The target was PhnH, a hydroalkoxylation enzyme from Penicillium herquei. The site was an exposed strand and the loop after it, together with a neighbouring patch built around an arginine.

Target sequence: SRPTPPNLEFLFSANLTKGPAYIYDQSDAQIKALQTLTGGIIAGPNFDGTVIGGTALSTRGADGTIRADAHYLIQTSDGANILVTESAAIPYVAVLFDTSSEKYNWLNNVTAWGTPPNLNEINFLEYWQIE

The binder was a 123-residue nanobody, which began as: EVQLVESGGGLVQAGGSLRLSCAASGFTVSSNGMGWYRQAPGKQRVVVASISPDGDLLYSNSVKGRFTISRDNAKNTVYLQMNSLKPEDTAVYYCAKGKLTSGFFFVSDVEYWGQGTQVTVSS

The predicted pose of the binder on its target:
Amino acid sequence: SRPTPPNLEFLFSANLTKGPAYIYDQSDAQIKALQTLTGGIIAGPNFDGTVIGGTALSTRGADGTIRADAHYLIQTSDGANILVTESAAIPYVAVLFDTSSEKYNWLNNVTAWGTPPNLNEINFLEYWQIE
Amino acid sequence: EVQLVESGGGLVQAGGSLRLSCAASGFTVSSNGMGWYRQAPGKQRVVVASISPDGDLLYSNSVKGRFTISRDNAKNTVYLQMNSLKPEDTAVYYCAKGKLTSGFFFVSDVEYWGQGTQVTVSS
């Protein structure tokens, strides 16, 4: 028998503000860069806030694929801190959370998936809780 | 007809500054990935900086904090402000239009090159 697929429940959107990226390794096979994240706006039914900052390490292969690993810190409008860890095969991201906030620590048990709904606006992402 | 015309190169003392300009025609710079590459004698052409249509910036780590890429959409021109120049920055600098809309270019991703402008940094 085939298992029932998981449900997806909207969690939040992010409009990320990027700073400069810096190439630290380049060959004919791949380009590796450190991407700075300087801000952003977080909105969702359970919390809202801003991105304080973060970084991503990205690799573009010669075939055009982009892999990235990122960390950024959200400060919610009510003052809690939530670390977001992303692992991506662009444009799709897998996401985990880390927070000690009593209000938001349920996120520590959430696995989320994200993607930009408009591929022309790759800094705006919608994230979905996998249930 | 696509053209990229660089200007602003020259001879400068170490620690000095130059501003390179790349005037583009035949396409809109704000809708394309644009970049600056450089080639020192006997070396491969390497990326220096690029800017995406969304304004995302990419730099070689070797120029971090010293060079700034920008664009003026009204003039259809891309710039490279080069500060704190070192003798190692001596090269021919090329403006580039990429095939891709991201600033994340291999040399093989460049669709059009400018003619190049020489920058020489004396010690």

Binding was never measured, and every structure and outcome here was computed. Residues are numbered sequentially along each chain, not by an antibody scheme.

At the start, the binder's Leu57 and Tyr59 in CDR2, with framework Asn61, made backbone hydrogen bonds to target Ala21 and Ile23, while CDR3 covered target Ile31 and Arg60. Each variant was built on, and compared with, the best design so far, called the parent.

## Variant 1: L57R/D109E

Binder Leu57 rested against target Pro20, and binder Asp109 formed a salt bridge with target Arg60. The variant ranked worse. Glu109 kept the bridge, but Arg57 lost the proline contact. Losing that nonpolar contact may have mattered, though neither replacement was tested alone.

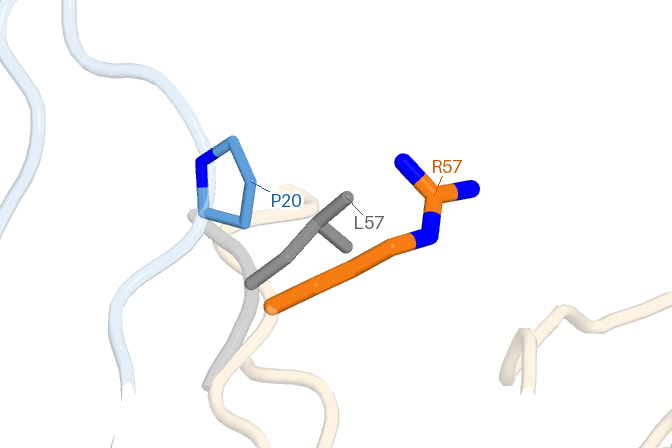
L57R beside target Pro20, with the old side chain gray, the new one orange and the target blue. Throughout, dashed lines are the polar contacts of just the one model drawn; the discussion ignores those that don't recur across predictions.

## Variant 2: D56Q

Binder Asp56 paired with the positive charge of target Lys18. Glutamine left predicted binding about the same. It hydrogen-bonded to the backbone of target Gly19, perhaps offsetting the lost salt bridge.

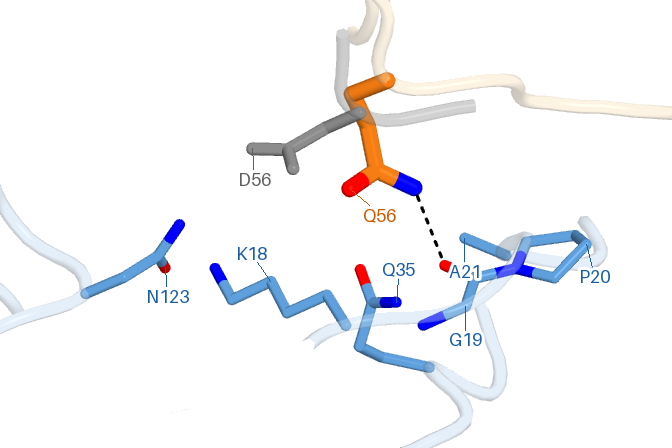
D56Q near target Lys18, Gly19 and Pro20.

## Variant 3: F105Q/D109Y

Binder Phe105 only grazed target Ile31 and Arg60, while Asp109 bridged to that arginine. This pair ranked far worse, and the binder could not be placed reliably. Removing the negative charge is a plausible cause, but an aromatic ring at 105 went too.

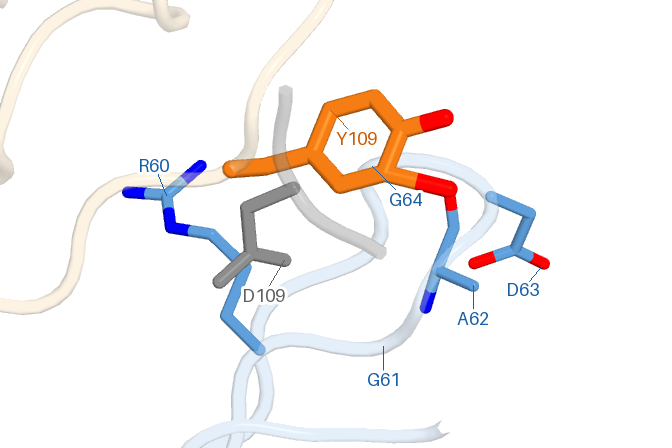
D109Y near target Arg60, Gly61 and Ala62, with the old binder laid onto the new pose.

## Variant 4: D54Y

Asp54, in CDR2, had no consistent partner on the target. With tyrosine, the ranking hardly moved. The ring reached target Ile122 and a hydrogen bond formed to the target's Asn120 backbone, but binder Asp56 lost its salt bridge, possibly cancelling the gain.

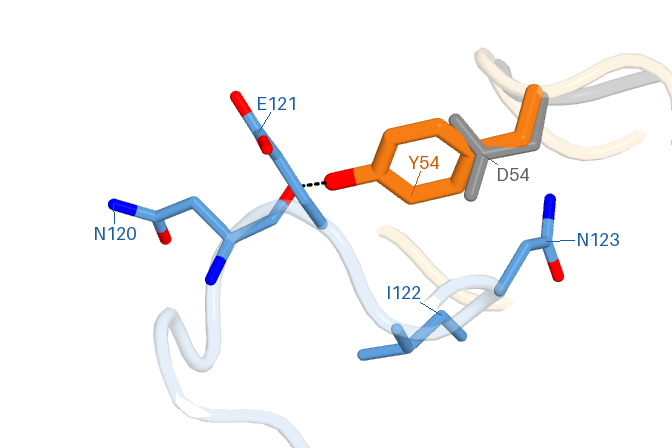
D54Y beside target Asn120 and Ile122.

## Variant 5: L57V/D109Y

These replacements changed the binder residues facing target Pro20 and Arg60, respectively. The variant was predicted to bind far worse and gave no trustworthy arrangement. Sharing D109Y with variant 3 cast suspicion on that replacement without isolating it.

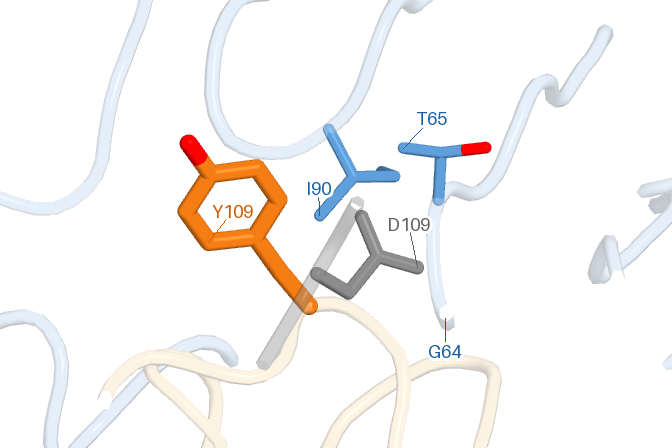
D109Y near target Gly64, Thr65 and Ile90, with the old binder laid onto the new pose.

## Variant 6: D56E/Y59M

Binder Asp56 engaged target Lys18, and the binder's Tyr59 lay against target Pro20 and Tyr22. Together, the replacements were predicted to weaken binding greatly. The complex was too uncertain for its contacts to explain why.

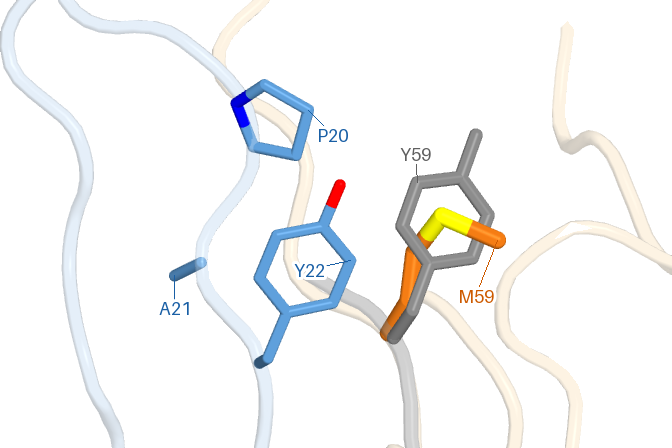
Y59M beside target Pro20, Ala21 and Tyr22.

## Variant 7: F106Y/D109E

Binder Phe106 nestled between two target stretches, Ala29 to Ile31 and Arg60 to Ala62, while binder Asp109 paired with Arg60. The variant ranked level with the parent. Glu109 retained the salt bridge, and Tyr106 added hydrogen bonds to the target backbone. Binder Phe104, however, no longer lay against target Ala33 and Arg60, so gains and losses may have balanced.

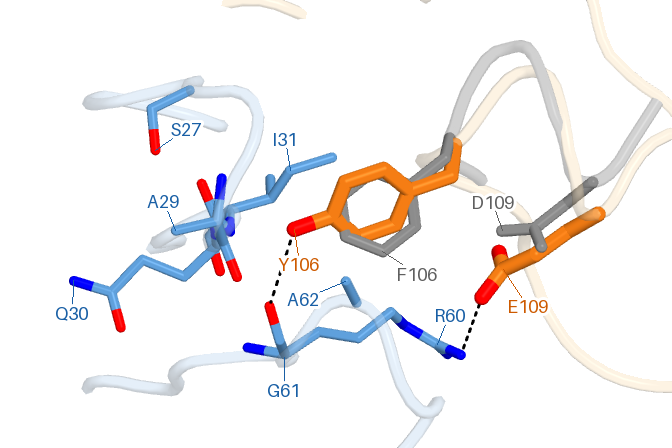
F106Y/D109E among target Ala29, Gln30, Ile31 and Arg60.

## Variant 8: L57W/F106M

Binder Leu57 touched target Pro20, and binder Phe106 sat between target Ile31 and Ala62. The result ranked far worse, with no dependable placement. Either extra bulk at 57 or loss of the ring at 106 could have been responsible.

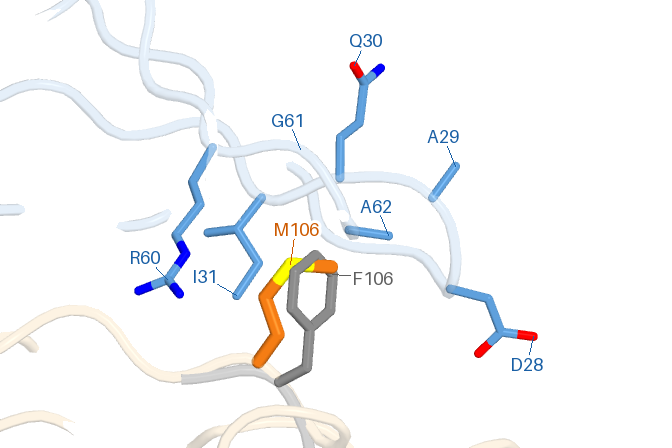
F106M among target Gln30, Ile31, Arg60 and Ala62.

## Variant 9: F106H

Here binder Phe106 alone was replaced, in its niche by target Gln30, Ile31 and Arg60. Histidine was predicted to strengthen binding, and this variant became the parent. His106 hydrogen-bonded to the backbone of target Ser27 and Asp28, while the backbone of binder Val47 gained a bond to target Gln26. A flat ring with polar nitrogens probably suited the loop's exposed backbone.

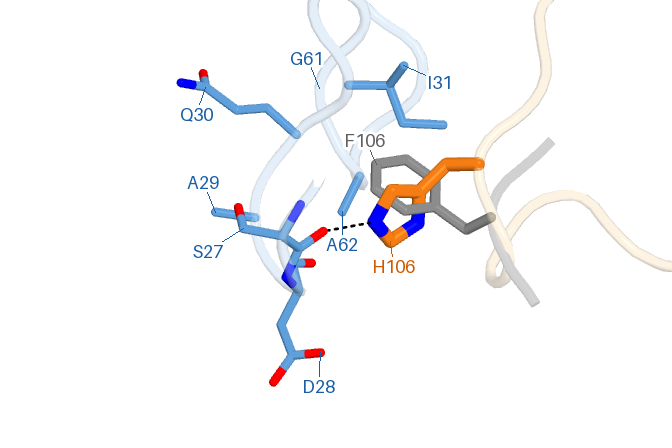
F106H beside target Ser27, Asp28, Gln30 and Ile31.

## Variant 10: F105W/H106F

Binder Phe105 brushed target Ile31 and Arg60, and binder His106 bonded to the target loop at Ser27 and Asp28. Predicted binding was essentially unchanged. Phe106 resumed its earlier contacts without those bonds, and Trp105 stayed peripheral. Since this reversed a favorable replacement, tryptophan may have compensated.

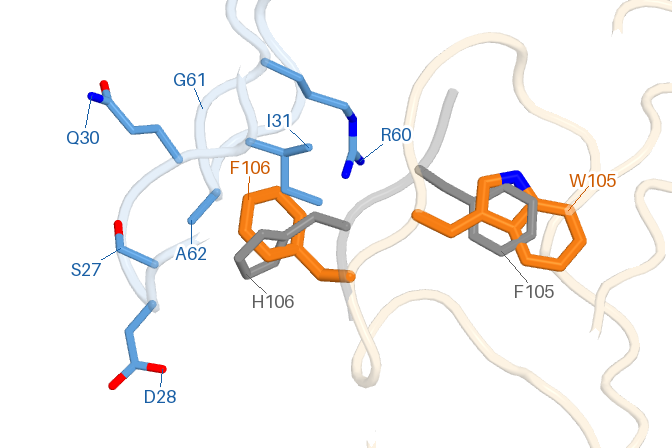
F105W/H106F near target Asp28, Ile31 and Arg60.

## Variant 11: T28S/E111D

Neither Thr28 in CDR1 nor Glu111 in CDR3 consistently touched the target. The variant ranked about the same. Both new side chains also stayed clear of the interface, which likely explains the small consequence.

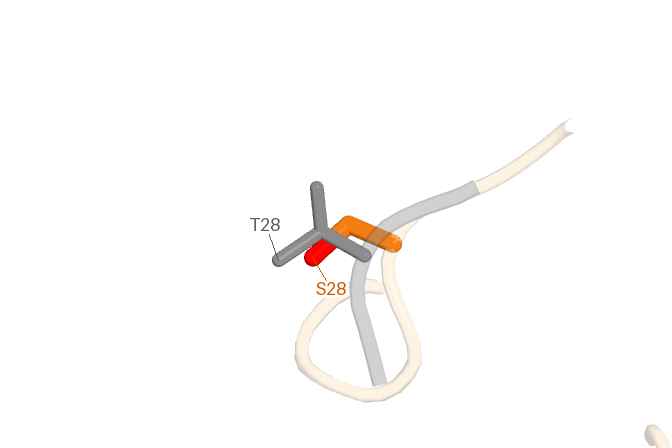
T28S, with no target residue close enough to draw.

## Variant 12: G103L/F105W/H106F

In CDR3, Gly103 had no regular contact, Phe105 skimmed target Ile31 and Arg60, and His106 held the target loop. The three replacements made no clear difference to the ranking. Leu103 only just reached target Gln35, apparently adding little to the pair tried in variant 10.

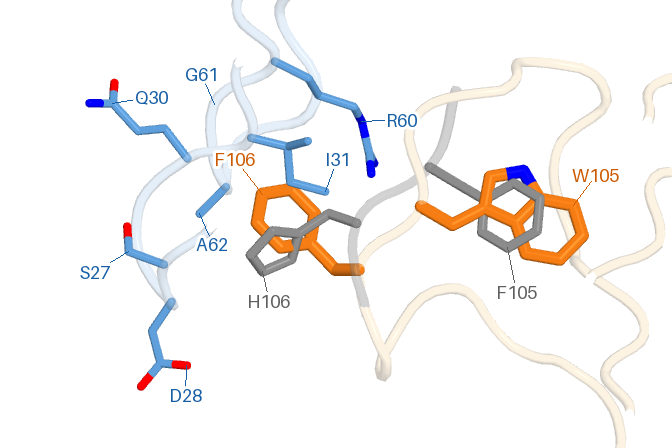
F105W/H106F near target Gln30, Ile31 and Arg60.

## Variant 13: P53S/F105W

Binder Pro53 lay off the interface, and binder Phe105 sat at its margin by target Ile31 and Arg60. This variant ranked slightly better, and both replacements were carried forward. Ser53 made no lasting contact and Trp105 remained marginal, so the contacts do not explain the gain.

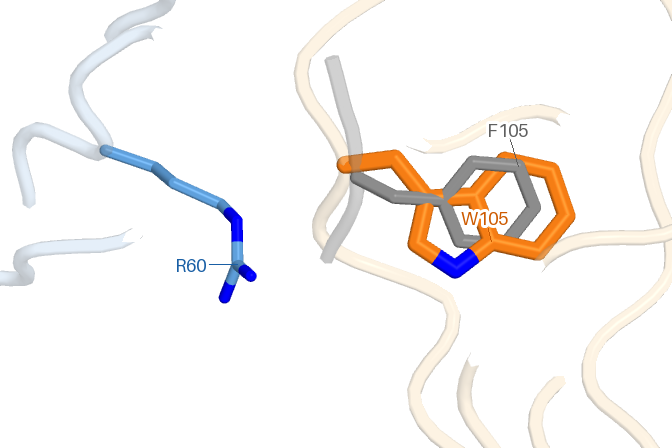
F105W beside target Arg60.

## Variant 14: F104L/H106F

Binder Phe104 covered a patch including target Ile23, Ile31, Ala33 and Arg60, while His106 bonded to the target loop. The variant was predicted to bind about as well as the parent. Leu104 disengaged, but binder Trp105 settled against target Ile31 and Phe106 returned to its niche, perhaps making up the difference.

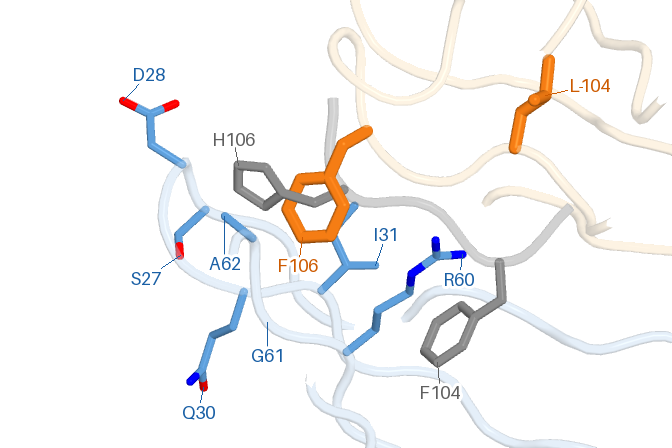
F104L/H106F near target Asp28, Ile31 and Arg60.

## Variant 15: L100S/H106F

Binder Leu100 lightly touched target Arg60, and binder His106 bonded to target Ser27 and Asp28. The ranking held steady. Ser100 made no stable contact, and Phe106 traded the hydrogen bonds for contact with target Arg60 and Gly61, among others. The contacts offer no clear role for the serine.

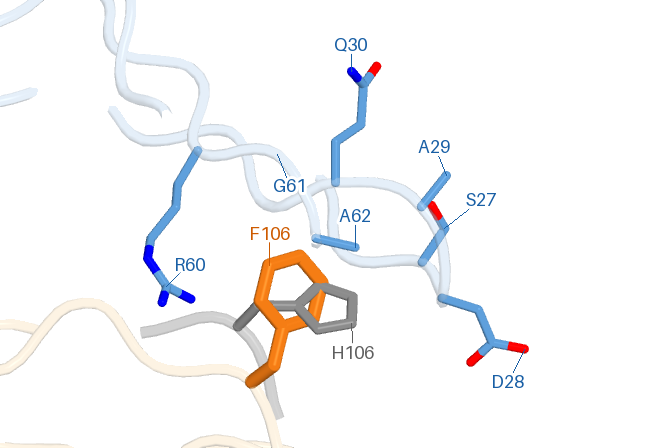
H106F among target Ser27, Asp28 and Arg60.

## Variant 16: H106F

This time binder His106, the partner of target Ser27 and Asp28, was replaced alone. The variant was predicted to bind worse. The loop hydrogen bonds disappeared, as did the contacts of binder Val46 and Val47 with target Gln26. This mirrored variant 9, suggesting that those interactions helped in this parent.

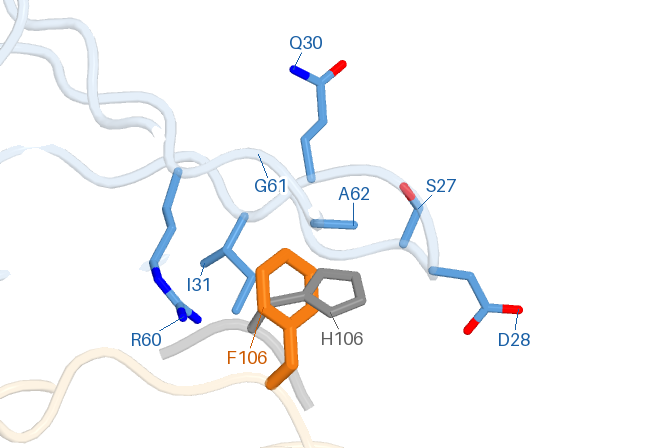
H106F beside target Ser27, Asp28 and Ile31.

## Variant 17: N32Y/D54N/H106F

Binder Asn32 and Asp54 had no steady partners, whereas His106 engaged the target loop. The combination ranked alongside the parent. Tyr32 and Asn54 stayed off the target, Phe106 filled its usual niche, and binder Asp56 lost its salt bridge. Why this fared better than H106F alone is unclear from the contacts.

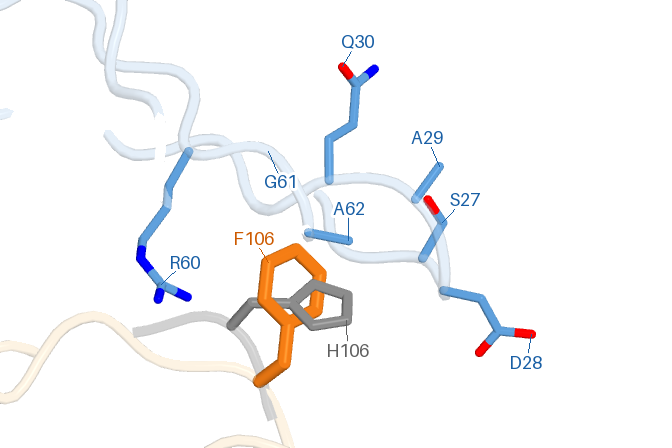
H106F near target Asp28, Ala29 and Arg60.

## Variant 18: D56W/L57I/Y59I

In CDR2, Asp56 paired with target Lys18, Leu57 and Tyr59 bonded to the target strand's backbone, and Tyr59 also leaned on target Tyr22. The variant ranked slightly better and became the parent.

Trp56 lay against target Lys18, Ala21 and Gln35, hydrogen-bonding to Gln35 and the Gly19 backbone. Both isoleucines preserved the strand pairing. Tryptophan's broad surface may have outweighed the lost salt bridge, and isoleucine generally suits strands, but no single replacement can take the credit.

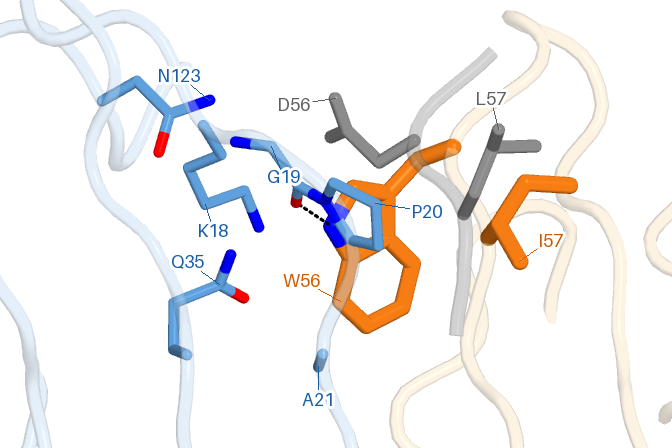
D56W/L57I beside target Lys18, Gly19, Ala21 and Gln35.

## Variant 19: F104L/H106F

The pair from variant 14 was applied to the new parent, where binder Phe104 covered target Ile31, Ala33 and Arg60, and His106 held the target loop. Now it was predicted to strengthen binding, and it was kept.

Leu104 again disengaged, but binder Trp105 took over contact with target Ile31, Ala33 and Arg60, while Phe106 lay against target Gln30, Ile31 and Arg60 to Ala62. The smaller leucine may have made room for tryptophan. That takeover was only partial in variant 14, so the benefit seemed to depend on the altered CDR2.

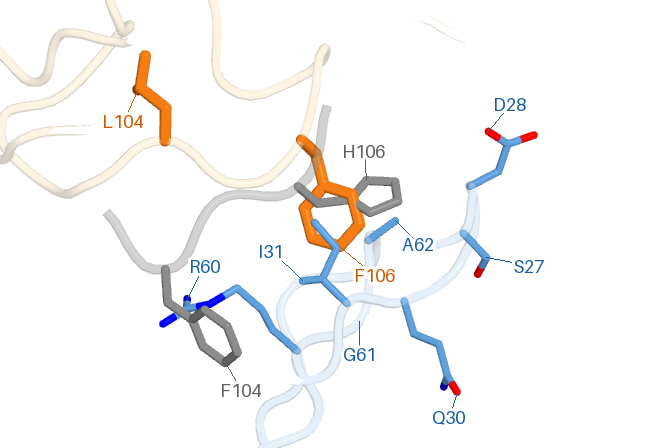
F104L/H106F among target Gln30, Ile31, Arg60 and Ala62.

## The resulting design

Variant 19 was the best overall and ranked far better than the start. It carried P53S/D56W/L57I/Y59I/F104L/F105W, with position 106 back at phenylalanine.

Final sequence: EVQLVESGGGLVQAGGSLRLSCAASGFTVSSNGMGWYRQAPGKQRVVVASISSDGWILISNSVKGRFTISRDNAKNTVYLQMNSLKPEDTAVYYCAKGKLTSGLWFVSDVEYWGQGTQVTVSS

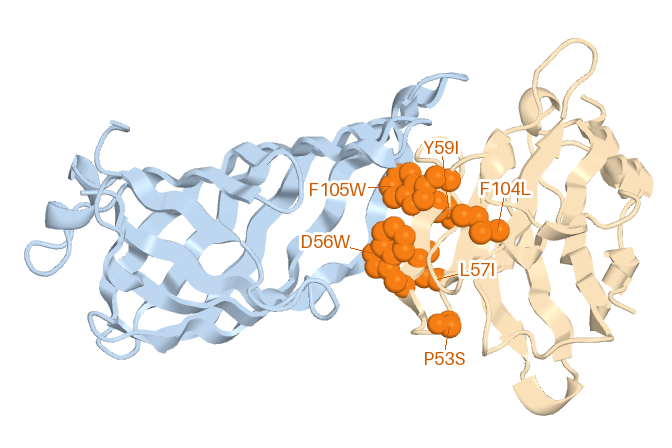
The whole final complex, with the target pale blue, the binder pale orange and side chains that differ from the start as orange spheres.

## What the target asked of a binder

The predictions favored backbone pairing of binder positions 57, 59 and 61 with target Ala21 and Ile23, supported by nonpolar side chains at 57 to 59. Position 56 did not need a charge: glutamine was neutral, and tryptophan reached target Gln35 in the best design.

In CDR3, they favored an aromatic ring over target Ile31, Ala33 and Arg60, supplied by Phe104 or Trp105, and another ring at 106. Histidine beat phenylalanine there in single replacements, yet phenylalanine belonged to the best combination. Every parent kept Asp109, although its salt bridge was not among the final contacts.

The predictions argued against tyrosine at binder position 109, methionine at 59 or 106, and arginine, valine or tryptophan at 57, with the caution that each was tried only alongside another replacement.